Shaping a minibinder against a Telluribacter response regulator

The target was a response regulator from Telluribacter, possibly a single domain of it: MINHLLLIDDDPTTLKLLTLMVKRHNFAENVIVLRNGREGLDYFEKLRTGEVPHVPELIFLDVEMPVMNGWHFLEEYTTRYEHLFPNTKICICSFSFLPFDTERVRRYSSVLSYIRKPLVIEEINKLKEHELLIQNFPTPAAKSGTYAQGPNHN

The starting design was a 92-residue minibinder: MSYTFTAEVLEDGDELVAVAYATDEETGEVSAFVLIVSKEDVEDSLEEMVDLVNVDAFGLEQLSPEEFSREVPAAALEVIKEALEEYVEENQ

The predicted pose of the binder on its target:
Amino acid sequence: MINHLLLIDDDPTTLKLLTLMVKRHNFAENVIVLRNGREGLDYFEKLRTGEVPHVPELIFLDVEMPVMNGWHFLEEYTTRYEHLFPNTKICICSFSFLPFDTERVRRYSSVLSYIRKPLVIEEINKLKEHELLIQNFPTPAAKSGTYAQGPNHN
Amino acid sequence: MSYTFTAEVLEDGDELVAVAYATDEETGEVSAFVLIVSKEDVEDSLEEMVDLVNVDAFGLEQLSPEEFSREVPAAALEVIKEALEEYVEENQ
């Protein structure tokens, strides 16, 4: 399970749904909610200075918003913080899924996925199988069958 | 109109968040319709939803009027109602 998931999205309904969904489906234990890219950068500055201790393993980053520029967060993050937090990965979320954006995403080594909104449970379950996240979601049989954590996904 | 609907009820403290996902069968695009009700009021809210013409469903999604007729919001409300009824039955 992801220990700390960071959500950056200015839509309060999206934030509420994702928070409930990732907890219900055993995707994330702790969720940090931020409403814009500035709050995201401020959070990473607090991590850099030691003001807060919880380094997120994964970020769900909204990029397609009026006046909100998740691409600007991503550029600043990559320049200023990425080298300090090499285990933090990013999942970009957008209502549009354009071929140009697919090429743009490849510039950022910390981005593991680009997903269309709304993020549904099928997409969350696919993320559990991603090569960079698979160790966070071991199958009970993979633990030599000696111990099963009872996640609520059958 | 070619849509597939799924629904889910999520608990948030004293509230229920009911969501219906409408998937366009031609494009695969997904839209969400969300209703938030208190657990305390859910049975009264279901009685009001019996007359769907008098209940506004709302969801924040990128839907164009041309892609959705008024029938799609009404269908989303029916799926939300069914999900809430199942929740109430399971929690009695």

The site combined a helical surface of the target, running from T13 to H25, with nearby residues including F95 and the stretch from R116 to V120. The binder met it with a row of strands. Binder L10, V17, V19 and V34 lay against the helical surface, while Y21, V30 and A32 covered target P118. Binder D12 and E15 formed salt bridges with target K16, E8 hydrogen-bonded to target H25, and the backbone of V9 to target R24.

All structures and binding effects described here were computed, and none was measured. Each variant was made from the best design so far, called the working design, and compared with it. Every swap was in the binder.

The E29M variant was predicted to bind about as well as the working design. The glutamate, on the third strand, had only grazed target R116, and methionine found no lasting partner. So marginal a pairing of opposite charges apparently contributed little, and E29 stayed.

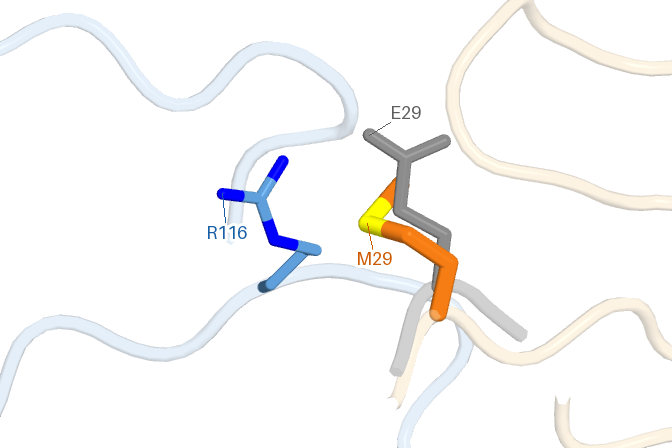
E29M is shown near target R116, with the old side chain in gray, the new one in orange and target residues in blue. Only one of the repeated predictions is pictured each time, with dashes for its possible hydrogen bonds; some don't hold up in repeat predictions, and the text doesn't count them.

All told, the V17H variant bound far more weakly in the prediction. The valine had rested against target K16 and L20, whereas with histidine the binder could not be placed reliably. A larger, polar ring probably fitted poorly against leucine and the hydrocarbon stem of lysine. The valine was retained.

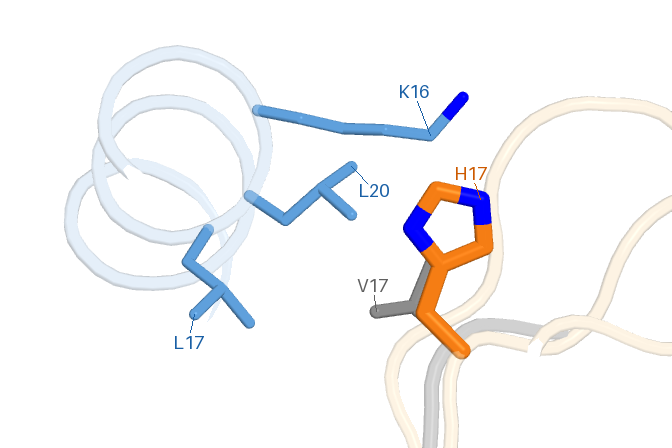
V17H is laid onto the earlier design's pose beside target K16, L17 and L20.

Once L10V and L60I were made together, the modelled interaction was undermined. Binder L10 had leaned on target L20 and R24, while L60, in a loop, had no regular partner. The variant's binding position was uncertain. Valine's shorter reach was a plausible cause, though the effects of the two swaps could not be separated. Neither was kept.

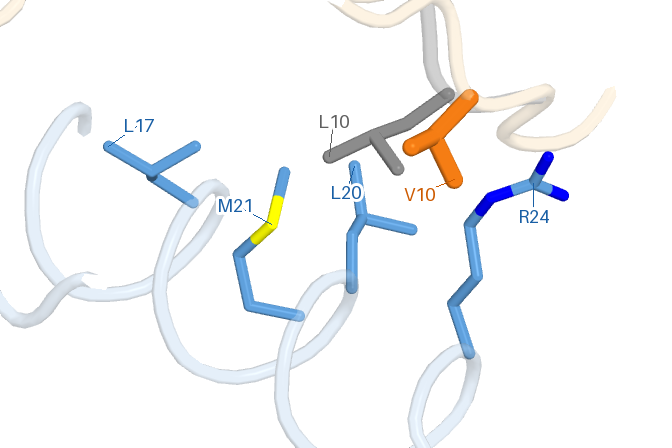
L10V is shown with target L17, L20, M21 and R24.

Next came Q62R, which left predicted binding essentially unchanged. The glutamine, on the fourth strand, had no steady hold on the target, and arginine merely brushed target T13. Binder L60 gained contact with target D11, while binder Y21 lost target P118. These shifts brought no net advantage, so the swap was set aside.

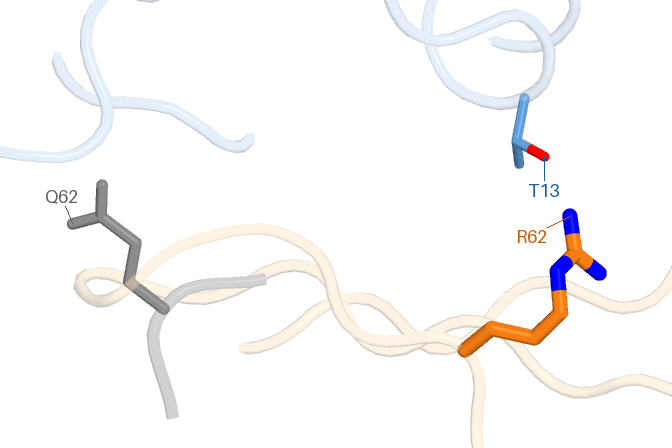
Q62R is shown near target T13, with the old binder laid onto the new pose.

The V30I variant was computed to bind about as tightly as the working design. Valine had touched target P118, and the slightly longer isoleucine reached target V120 as well. Both are branched hydrophobic residues suited to a strand, and the added contact did not translate into a gain. V30 remained.

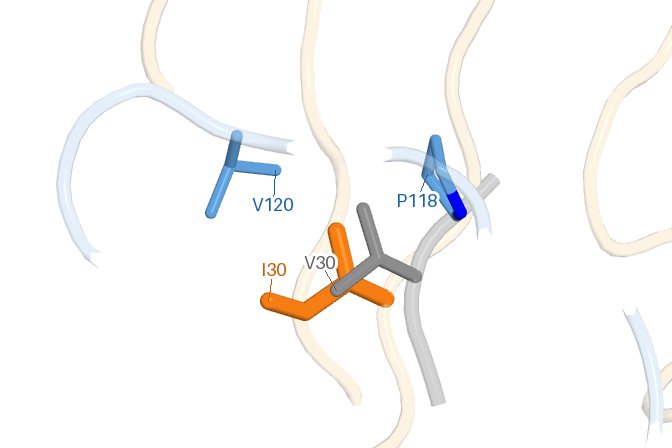
V30I is shown with target P118 and V120.

Compared with the working design, the binder carrying L10F and F68Q showed a gain in predicted affinity. Phenylalanine kept the leucine's contacts with target L20 and R24 and extended to target L17 and M21. Position 68, in a loop, had no stable target contact before or after. The broad ring covering more hydrophobic surface was the likelier explanation, although this pairing could not establish it. Both swaps entered the working design.

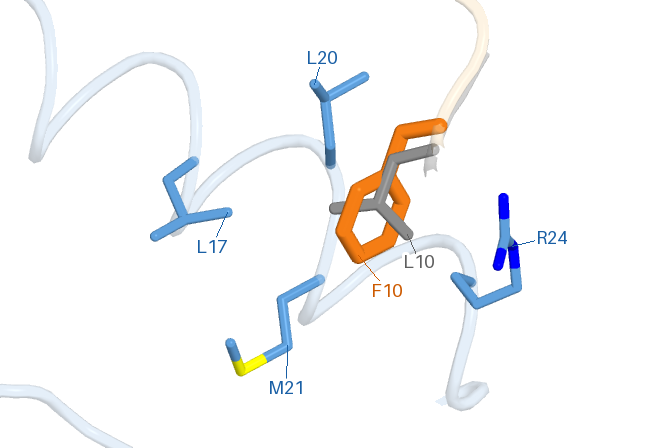
L10F is shown with target L17, L20, M21 and R24.

The D56I variant was expected to bind about as well as the working design. The loop aspartate had just skimmed target F95, and isoleucine made no consistent contact. A hydrophobic side chain offers little unless it actually reaches a surface it can bury. The swap was dropped.

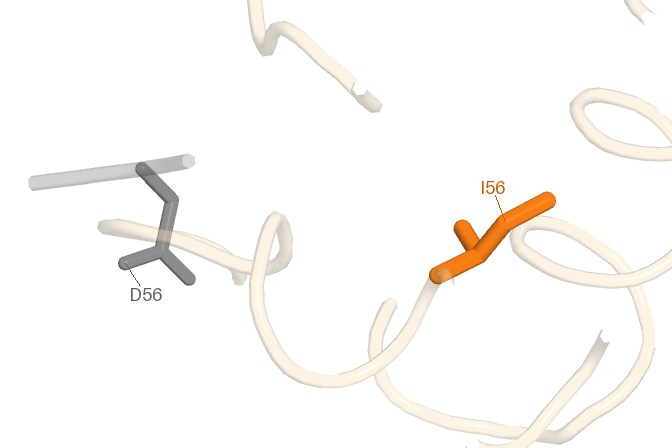
D56I is shown with the old binder laid onto the new pose and no target residue close enough to draw.

On balance, the Y21W variant bound more strongly in the model. The tyrosine, on the second strand, had covered target P118 and V120. Tryptophan held both and added target L17 and M21, although binder V30 lost touch with P118. The larger ring system seemed to bridge the target's helix and loop, joining their hydrophobic surfaces under one side chain. Y21W was carried forward.

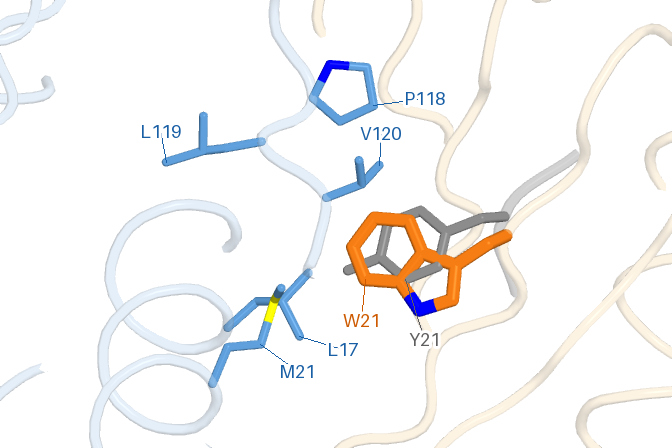
Y21W is shown with target L17, M21, P118, L119 and V120.

With F10Q, the predicted interaction was severely weakened. The phenylalanine had spread across target L17, L20, M21 and R24, and the glutamine variant had no dependable binding position. Burying an amide costs it its hydrogen bonds to water, and this largely oily patch probably offered little in return. F10 stayed.

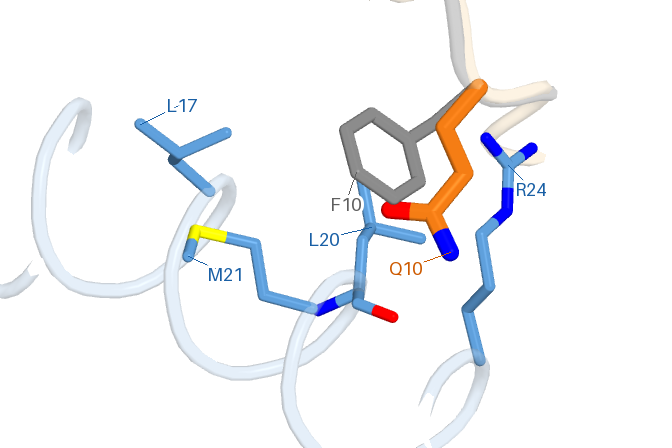
F10Q is laid onto the earlier design's pose beside target L17, L20, M21 and R24.

Then came F10L with A57T, a pair that hurt predicted binding. Leucine still met target L20 and R24 but no longer reached target L17 and M21. Position 57 only grazed target F95 as either residue, and binder V30 regained target P118. The loss supported the case for an aromatic ring at position 10, although A57T may have contributed. Both swaps were discarded.

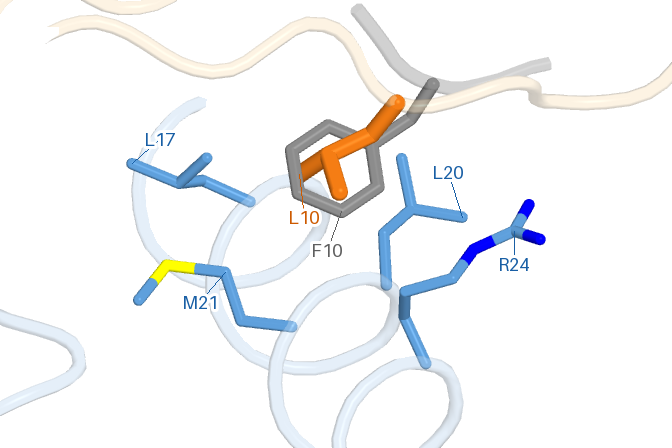
F10L is shown with target L17, L20, M21 and R24.

The A32L variant was modelled as binding less tightly than the working design. Alanine had sat against target P118, and leucine added target L17, while binder V30 picked up P118 and binder A57 met target F95. However, binder W21 lost both L17 and P118, and binder V17 lost target K16. The leucine appeared to crowd the tryptophan out of its seat, so the alanine was kept.

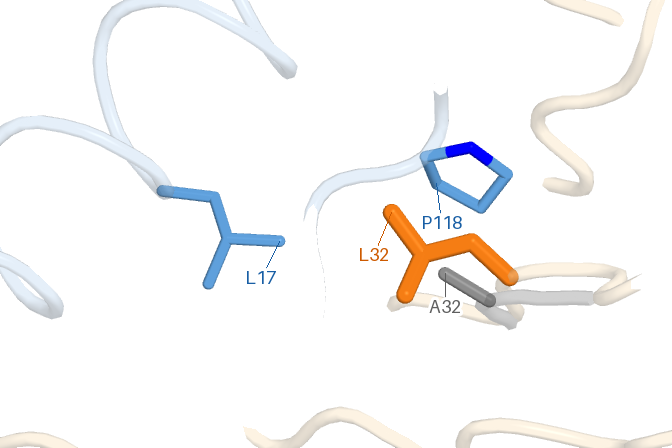
A32L is shown with target L17 and P118.

Against the working design, the binder carrying V19R showed a large loss of computed affinity. The valine had lain against target L17, in the middle of the hydrophobic surface, and with arginine no convincing complex emerged. A long, charged side chain was presumably hard to accommodate there. V19 was left in place.

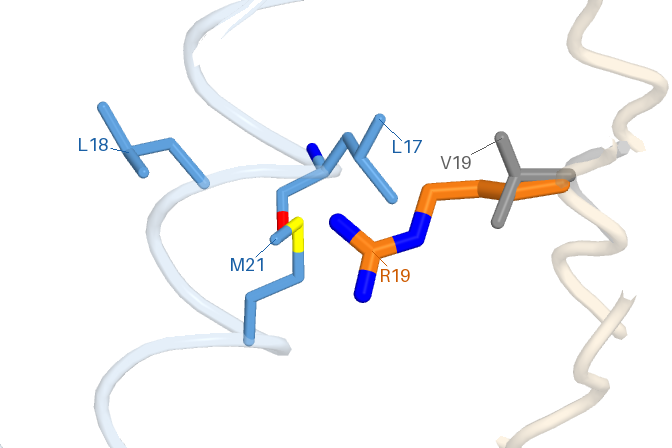
V19R is laid onto the earlier design's pose beside target L17, L18 and M21.

The Q62I variant was predicted to bind far more avidly than the working design. Neither side chain made steady contact with the target, but the binder shifted its position, bringing its E61 against target T13 and its P65 against target F95. Contacts at position 62 therefore did not explain the gain. Isoleucine favors strand geometry more than glutamine or the arginine tried earlier, so it may have helped arrange the fourth strand and adjoining loop. Q62I joined the working design.

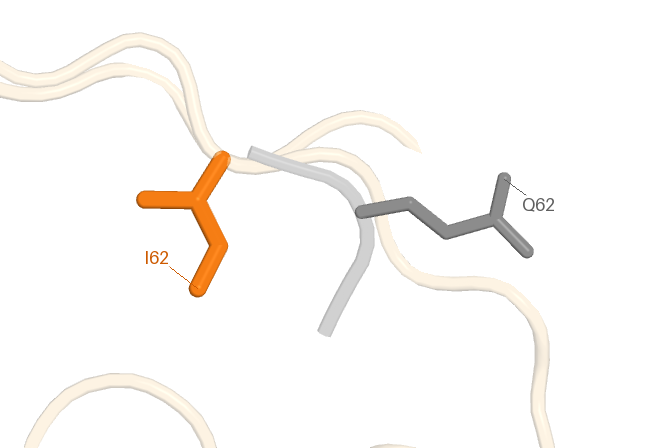
Q62I is shown with the old binder laid onto the new pose and no target residue near enough to draw.

Overall, the S31A variant bound no differently in the prediction. Serine and alanine each made only glancing contact with target P118, which suggested that the hydroxyl group did little for the interface. The serine stayed.

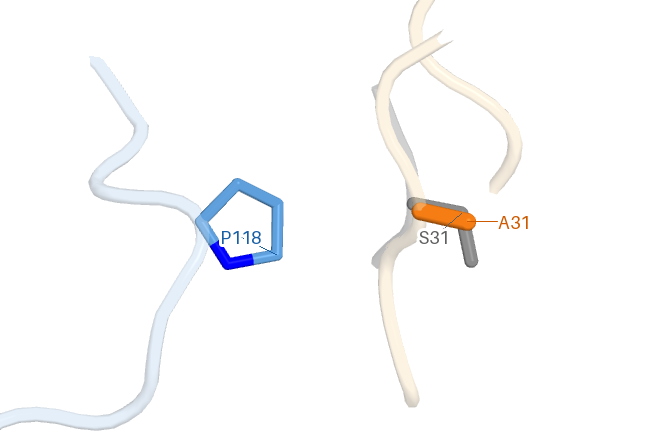
S31A is shown near target P118.

Once V30M and V34F were introduced, the computed interaction was badly undermined. Methionine added target P118 to the valine's contact with V120, phenylalanine added target L17 to T13, and binder E8 gained contact and a hydrogen bond with target H25. Yet binder F10 and W21 both lost target L17, and binder V17 lost target K16. As with A32L, extra bulk on the third strand seemed to displace established contacts, though neither swap could be blamed individually. Neither was adopted.

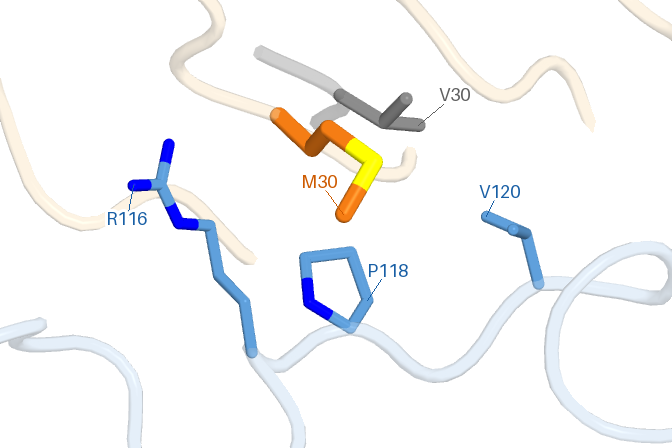
V30M is shown with target R116, P118 and V120.

The next swap, S45L, made no real difference to predicted binding. This position lay in the binder's first helix, and neither serine nor leucine engaged the target in a lasting way. The working design was unchanged.

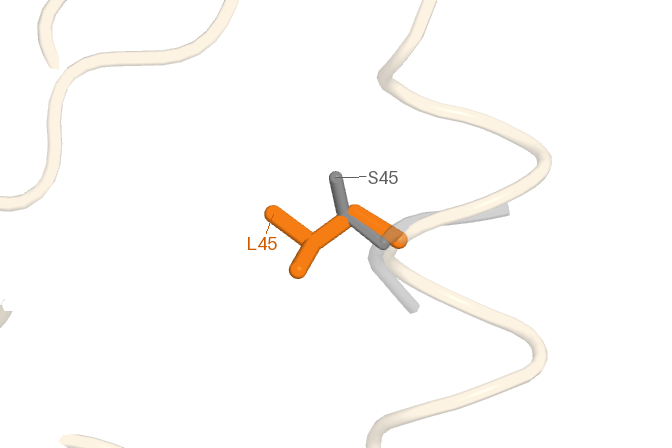
S45L is shown with no target residue close enough to draw.

The variant with E8D and L63A was expected to bind less tightly than the working design. Binder E8 by now formed a salt bridge with target R24, and aspartate preserved it. Binder L63 had lightly touched target D11, T13, T14, L17, F95 and P118, whereas alanine only brushed T14. Those faint contacts may have mattered collectively, but the shorter acid could also have played a part. Both swaps were rejected.

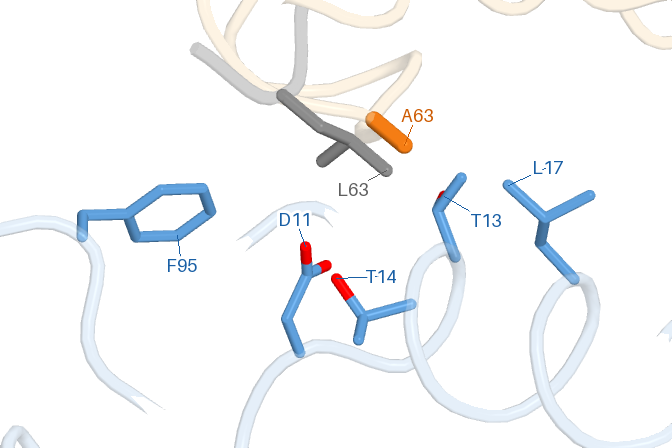
L63A is shown with target D11, T13, T14, L17 and F95.

The best design overall carried L10F, Y21W, Q62I and F68Q. It had a confidently modelled interface and was predicted to bind far better than the starting design: MSYTFTAEVFEDGDELVAVAWATDEETGEVSAFVLIVSKEDVEDSLEEMVDLVNVDAFGLEILSPEEQSREVPAAALEVIKEALEEYVEENQ

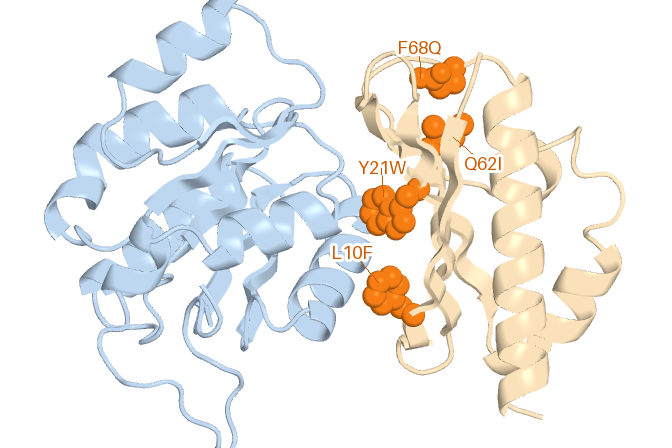
The whole final complex is shown with the target in pale blue, the binder in pale orange and the side chains that differ from the start as orange spheres.

For this target, the predictions favored large aromatic side chains at binder positions 10 and 21, with phenylalanine covering target L17, L20, M21 and R24, and tryptophan linking L17 and M21 to P118 and V120. Around them they favored compact hydrophobic residues at binder positions 17, 19, 30, 32 and 34, with isoleucine tolerated at 30. At the rim, the best model kept binder D12 and E15 paired with target K16, and binder E8 and the V9 backbone with target R24. It also placed binder I36 against target K16, E61 against T13 and P65 against F95. Isoleucine was strongly preferred at binder position 62, apparently for an indirect reason, and leucine was the safer choice at 63.

The predictions argued against polar or charged side chains at binder positions 10, 17 and 19, against shrinking position 10, and against third-strand bulk that competed with the aromatic rings for target L17. An added contact was of little use when it came at the expense of those already holding the interface together.